Mutating a nanobody against Terriglobus DsbC

The target is the disulphide bond corrector protein DsbC from Terriglobus.

Target sequence: MRKVLAALAVLLISTAGATAQRPGSVQWSASVKPSAHAGEYVVELHADVESGWHVYSAKQAPGGPLPLVIRVEQGAPFSLDGAITGSNPIQHHDASFNLDTEYFTGTFLLDVPVKSTTQGPGDVPLAVRFQMCSDTTCMPPRTIHLVAKVNAS

Starting nanobody, numbered sequentially along the chain: EVQLVESGGGLVQAGDSLRLSCTASGRTDDIFAMAWFRQAPGKEREFVSVIQWESGFTDYADSVRGRFSISADSAKNTVYLQMNSLKPEDTAVYYCAVKGWPRGRNYRDVNAYAHWGQGTQVTVSS

The predicted pose of the binder on its target:
Amino acid sequence: MRKVLAALAVLLISTAGATAQRPGSVQWSASVKPSAHAGEYVVELHADVESGWHVYSAKQAPGGPLPLVIRVEQGAPFSLDGAITGSNPIQHHDASFNLDTEYFTGTFLLDVPVKSTTQGPGDVPLAVRFQMCSDTTCMPPRTIHLVAKVNAS
Amino acid sequence: EVQLVESGGGLVQAGDSLRLSCTASGRTDDIFAMAWFRQAPGKEREFVSVIQWESGFTDYADSVRGRFSISADSAKNTVYLQMNSLKPEDTAVYYCAVKGWPRGRNYRDVNAYAHWGQGTQVTVSS
């Protein structure tokens, strides 16, 4: 009797035998580059993409992975002031989608030009919508929210 | 898990129109694409049309291009198949299917789709 009860208790504890693949991660941060012109700023977005994963760039063909989209959120005295530049994406033909794709791996930077509608310092609220895949799995697209602080001093 | 509910099938005459709908419920945040397939008696299930949920990208089998139109109402988690100028060759059971965000599968490949509706019969008399 005692030996059978011990075996049943062990089986009840071990129900978590299947380990799901952890979702891919990317660490985002935002800072403001120094500017010589009041009211004109460049927000630098910094991303660290988990090894084995990639984040798709802003230029994507329809029907495949979704493009990176960056916007200044409503209600703040800032707006986009030109093209987003920065790190060069990797160009790759994706056999799974049968499409040419562009993506980032590892560490990358994006320069987001913004202007102040009030000409002053403040918080620049950004929304970043992105999609990431590994060789075997794609995550659904996600939106994250960042704040870049334009200092008065 | 995703559940799919189809409607709109029926018996019509050649040249008529029908509108099929398919509503997805449950875990709909994983949906990459929704598609229609059809299976005529004695034939394999064949691709009809697909819509990529978020981008609105569409594709059609050559046999239906110009006659069928796929659309989505994302607020209702619903896709529609408008079937115009129906022919006897369009007679089949029509299936709604959902493709998640996996890699390695084509939109037109029946094996790329994880969840299927029960099917709705469309019969086109000559």

All structures and effects on binding described here come from computer prediction, not from experiments at the bench.

Round 1 mutates the nanobody's Phe32 to Gln, in CDR1, and is predicted to improve binding. The phenyl ring rested against target Gly64 and Phe97, whereas the glutamine only grazes Gly63 and Phe97. Elsewhere, nanobody Asp30 now meets target Pro140, and Trp101 meets Pro65, so removing the ring may let neighbouring residues settle closer. This variant becomes the reference, the design that new mutations are made in and compared with.

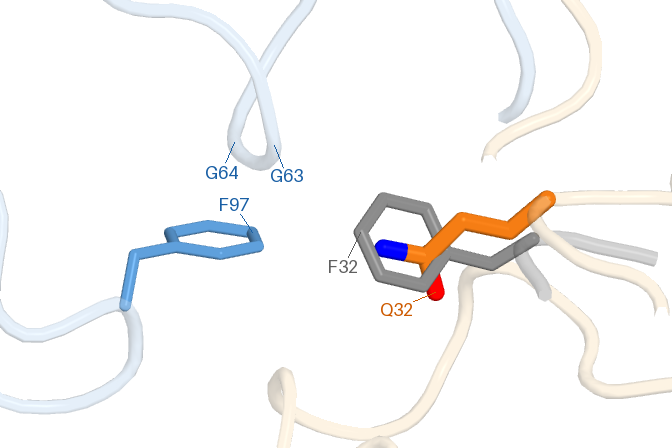
Phe32 to Gln near target Gly63, Gly64 and Phe97, with the old side chain gray, the new one orange and target residues blue. Here and below, any dashes link polar atoms that lie close in one sampled model; a bond that most other predictions lack is treated as absent in the text.

Round 2 combines Gln52 to Pro and Glu54 to Tyr in CDR2, and the pair is predicted to impair binding. Gln52 hydrogen-bonded to the backbone of target Gly63 and Gly64, while Glu54 lay against Leu66 and formed a salt bridge with Arg129. Proline cannot donate hydrogen bonds and tyrosine has no charge, so either could be costly. The variant has no reliable placement on the target and is dropped.

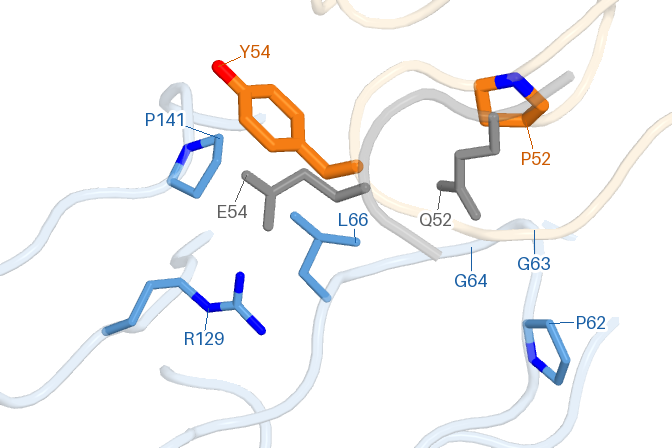
Gln52 to Pro and Glu54 to Tyr near target Gly63, Gly64, Leu66 and Arg129.

In round 3, Trp101 to Leu in CDR3 is predicted to impair binding severely. The tryptophan spanned target Pro65, Leu66, Gln131, Pro140 and Pro141, and flat aromatic rings suit proline-rich surfaces like this. Leucine is hydrophobic but probably too small to cover the patch. No dependable complex emerges, and Trp101 stays.

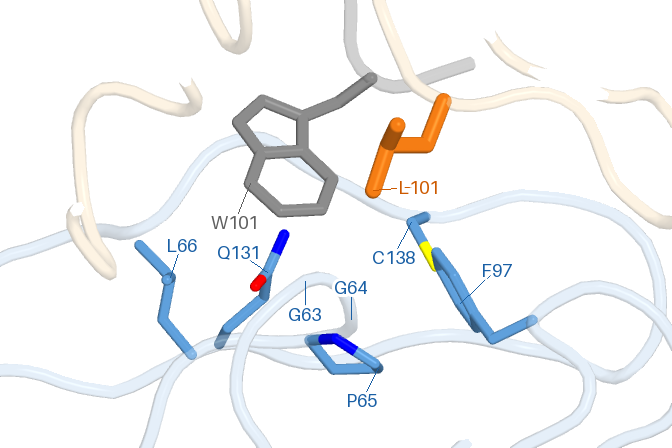
Trp101 to Leu, laid onto the earlier design's pose, near target Pro65, Leu66 and Gln131.

Round 4 makes Gly104 to Gln and Tyr107 to Met, both in CDR3, which together are predicted to improve binding. Gly104 had no consistent contact, but the glutamine lies against target Phe97, Thr136, Thr137 and Cys138 and hydrogen-bonds to the backbone of Ser134 and Thr137. Met107 still touches target Gly63, without the tyrosine's hydrogen bond. The nanobody shifts, its Asn106 forming hydrogen bonds with the backbone of target Ser96 and Phe97 while its Asp30 leaves Pro140. The glutamine's contacts are a plausible explanation, though neither mutation is tested alone. Both enter the reference.

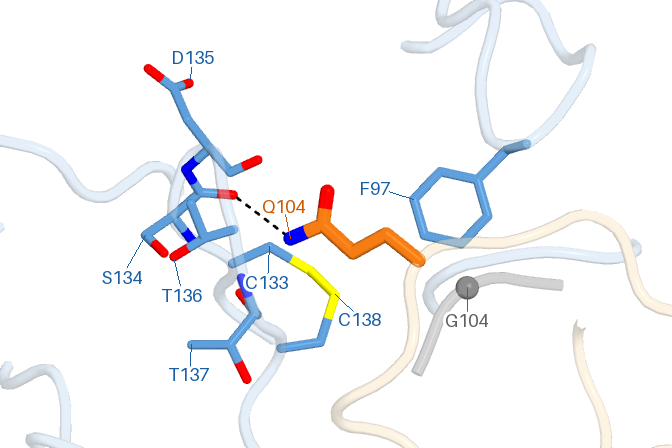
Gly104 to Gln beside target Phe97 and the stretch from Cys133 to Cys138.

Round 5 brings Glu54 to Asp, Trp101 to Arg and Arg105 to Tyr, with a large predicted impairment of binding. In the reference, Glu54 touches target Leu66, and Arg105, in CDR3, only brushes Ser96 and Phe97. Putting a charge on the mostly nonpolar patch under Trp101 could be enough to explain the loss, but the mutations cannot be separated and the complex is too uncertain to inspect. None is kept.

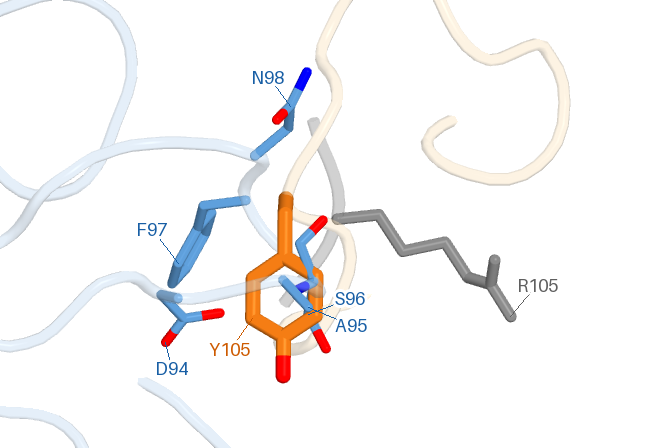
Arg105 to Tyr, laid onto the earlier design's pose, near target Asp94, Ser96 and Phe97.

Phe57 to Val, Trp101 to Gln and Gln104 to Met, in round 6, are predicted to impair binding sharply. Phe57, in CDR2, covered target Pro62 and Gly63. The variant gives up that ring, the tryptophan ring, and the amide that suited the target's exposed backbone at Ser134 and Thr137. Any of these losses might matter, and no trustworthy pose is found. The reference stands.

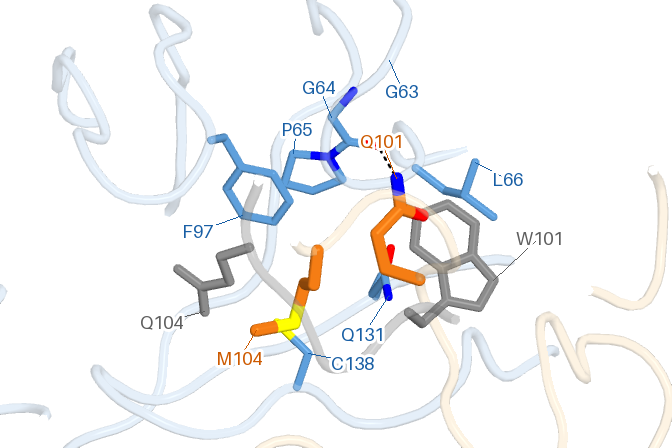
Trp101 to Gln and Gln104 to Met near target Pro65, Leu66, Phe97, Gln131 and Cys138.

Round 7 makes Glu54 to Tyr alone, and it is predicted to impair binding greatly. The tyrosine keeps the contact with target Leu66 and adds Pro141. Nanobody Gln104 gains a hydrogen bond to target Ser96, while Asn106 stops resting on Phe97. These changes do not account for so large a loss. An acid near target Arg129 may matter, although this reference does not show the earlier salt bridge. Glu54 is retained.

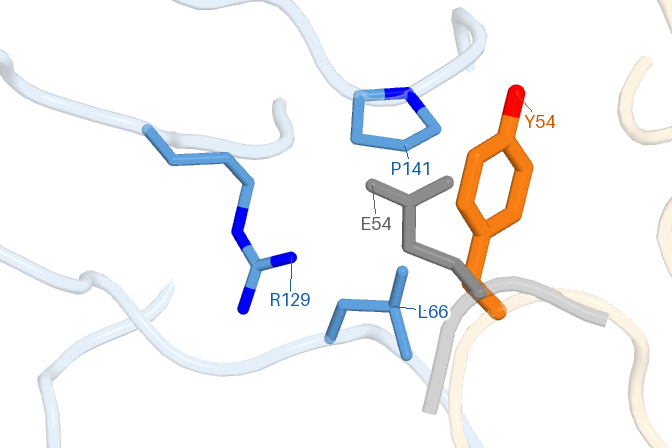
Glu54 to Tyr near target Leu66, Arg129 and Pro141.

For round 8, Gln32 to His, Gln104 to Tyr and Met107 to His are together predicted to impair binding heavily. Gln32 and Met107 both sat at the target's Gly63 loop, and Gln104 against the Ser134 to Cys138 stretch. Stiff rings may fit these places less readily than flexible chains, but without a credible pose the cause stays open. The variant is set aside.

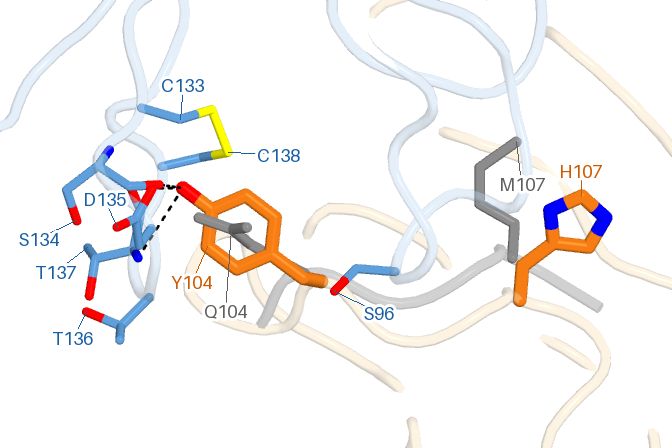
Gln104 to Tyr and Met107 to His, with target Ser96 and Cys133 to Cys138.

Round 9 changes Trp101 to Tyr, and binding is predicted to be strongly impaired. The tyrosine holds on to target Pro140 and Pro141 and picks up Met139, but loses Pro65, Leu66 and Gln131. Read alongside the leucine result, this suggests that being hydrophobic or aromatic is not enough: the larger indole ring seems necessary to reach both sides of the patch. The tryptophan remains.

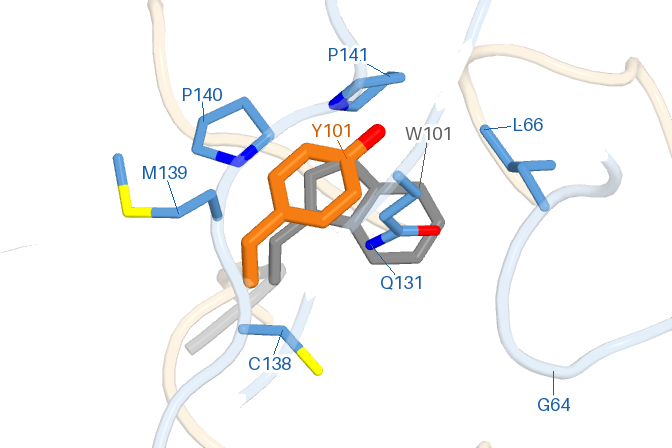
Trp101 to Tyr among target Leu66, Gln131, Met139, Pro140 and Pro141.

In round 10, Asp29 to Met in CDR1 and Pro102 to Thr in CDR3 are predicted to impair binding. Neither residue at 29 engages the target consistently, and Thr102 skims target Thr136, Thr137 and Cys138 just as the proline did. The losses lie nearby, as nanobody Gln104 gives up its hydrogen bond to target Ser134 and Asn106 lets go of Phe97. Removing proline's backbone constraint may reshape CDR3, though this is not isolated. The reference is unchanged.

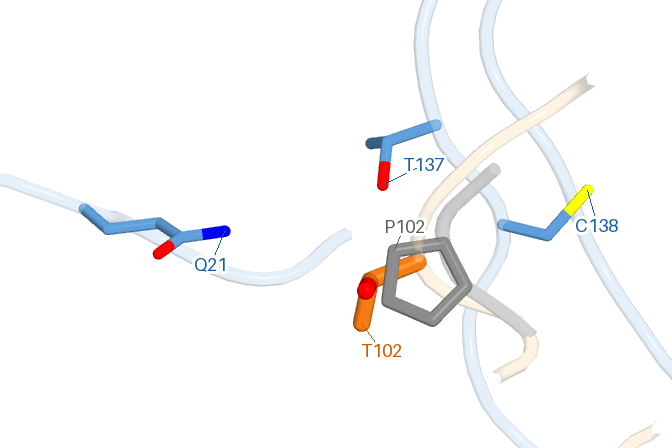
Pro102 to Thr near target Gln21, Thr137 and Cys138.

Round 11 applies Asp29 to Met, Pro102 to Thr and Met107 to Tyr, a combination predicted to improve binding. Tyr107 restores the hydrogen bond to the backbone of target Gly63, and the nanobody shifts again. Its Ser55, in CDR2, now touches target Pro62 and hydrogen-bonds to Gly63, while its Arg103, in CDR3, regains a salt bridge with Asp94. Met29 lightly touches target Pro140 and Pro141, Thr102 grazes Phe97 and Cys138, and Gln104 loses its contacts with Phe97, Ser134 and Thr136. Only Tyr107 distinguishes this variant from round 10, so it makes the difference in this background. Whether the other two mutations help is unknown, but all three pass into the reference.

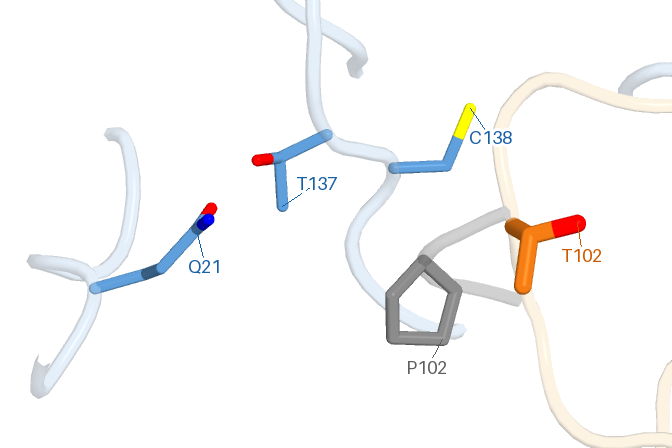
Pro102 to Thr in the round 11 variant, near target Gln21, Thr137 and Cys138.

Round 12 introduces Arg103 to Lys, Arg105 to Phe and Tyr107 to Thr, and is predicted to impair binding substantially. Besides its salt bridge, Arg103 hydrogen-bonded to target Tyr56 and the backbone of Ser134 and Asp135. Lysine keeps the charge but makes none of these bonds, probably because it lacks arginine's broad fan of donors. Arg105 lay against target Gly63, Phe97 and Leu99 and bonded to the Phe97 backbone, whereas phenylalanine moves to Gly64 and Pro65. Thr107 hardly reaches Gly63. The cost cannot be divided among the mutations, and all are discarded.

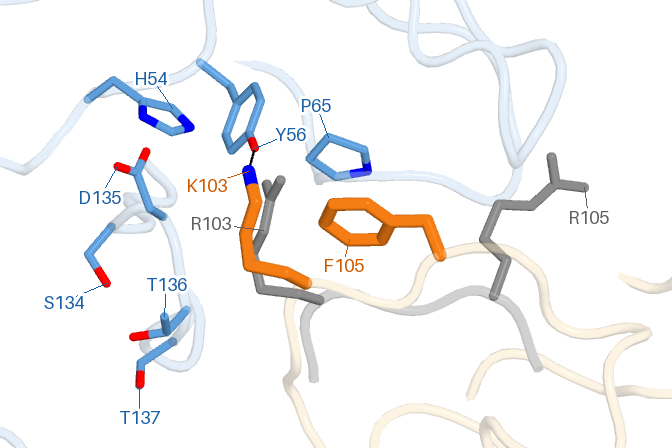
Arg103 to Lys and Arg105 to Phe near target Tyr56, Pro65 and Ser134 to Thr137.

With Ser55 to Ile and Arg103 to Leu, round 13 is predicted to impair binding markedly. Neither nonpolar side chain can replace the hydrogen bonding of the original, serine at target Gly63 or arginine around Tyr56, Asp94 and Asp135. That is a likely cause, but the placement is too uncertain to confirm it. The reference holds.

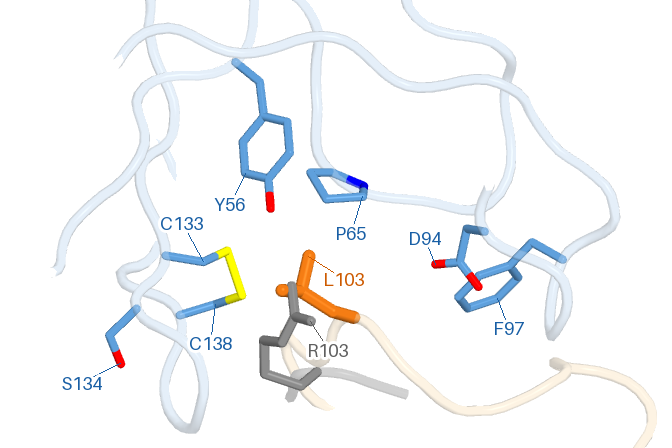
Arg103 to Leu near target Tyr56, Asp94, Phe97 and Ser134.

Arg105 to Trp, alone in round 14, is predicted to impair binding. The ring lies against target Gly64, Pro65 and Phe97, giving up Gly63, Leu99 and the hydrogen bond to Phe97. Nanobody Trp101 loses target Pro65, and Ser55 loses Pro62 and Gly63. As with phenylalanine here, the ring appears to intrude on its neighbours' part of the loop. Arg105 is kept.

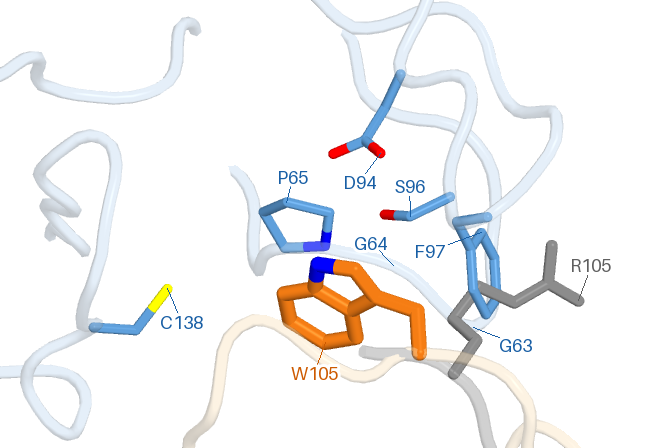
Arg105 to Trp near target Gly63, Gly64, Pro65 and Phe97.

Round 15 combines Met29 to Leu, Trp101 to Tyr and Arg105 to Gln, and the predicted impairment of binding is large. Tyr101 again covers only target Met139 to Pro141. Gln105 touches Ser96 and Phe97 without the arginine's hydrogen bond, and Leu29 makes no lasting contact. Nanobody Glu54 also loses its salt bridge to target Arg129, and Ser55 detaches. Round 9 suggests that the tyrosine could explain much of this, and the variant is not adopted.

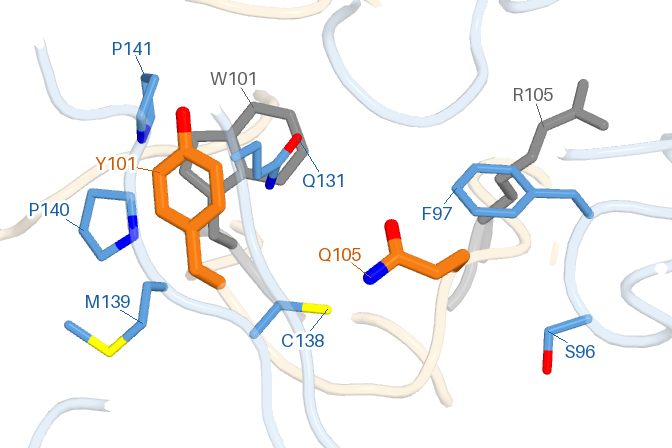
Trp101 to Tyr and Arg105 to Gln near target Ser96, Phe97, Gln131 and Met139 to Pro141.

The best design is the round 11 variant, carrying Asp29 to Met, Phe32 to Gln, Pro102 to Thr and Gly104 to Gln. It is predicted to bind far better than the start, with moderate confidence in the modelled interface.

Final sequence: EVQLVESGGGLVQAGDSLRLSCTASGRTMDIQAMAWFRQAPGKEREFVSVIQWESGFTDYADSVRGRFSISADSAKNTVYLQMNSLKPEDTAVYYCAVKGWTRQRNYRDVNAYAHWGQGTQVTVSS

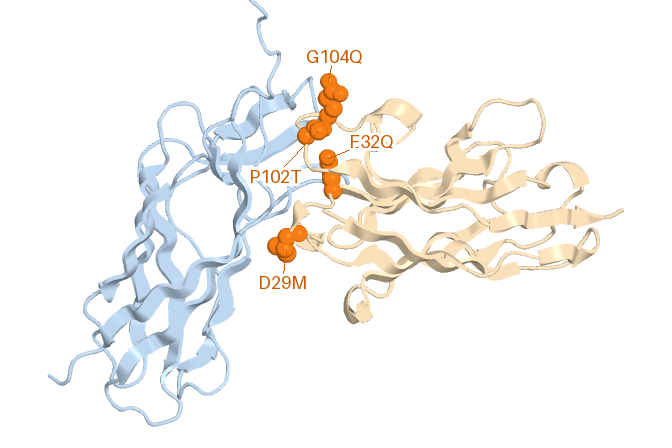
The final complex, with the target pale blue, the nanobody pale orange and side chains that differ from the start as orange spheres.

For this target, the predictions favor tryptophan at nanobody position 101, bridging target Pro65, Leu66 and Gln131 to Pro140 and Pro141, and glutamate at 54 near target Arg129. They favor arginine at 105 against target Phe97 and, on evidence from combined mutations only, arginine at 103 among Tyr56, Asp94 and the Asp135 loop. The target's Pro62 to Gly64 loop offers exposed backbone, met by hydrogen bonds from nanobody Gln52, Ser55 and Tyr107 and covered by Phe57. Glutamine is preferred to phenylalanine at 32, and glutamine at 104 belongs to a favorable pair. The predictions argue against smaller side chains at 101, tyrosine at 54, bulky rings at 105, and trading polar contacts for hydrophobic bulk.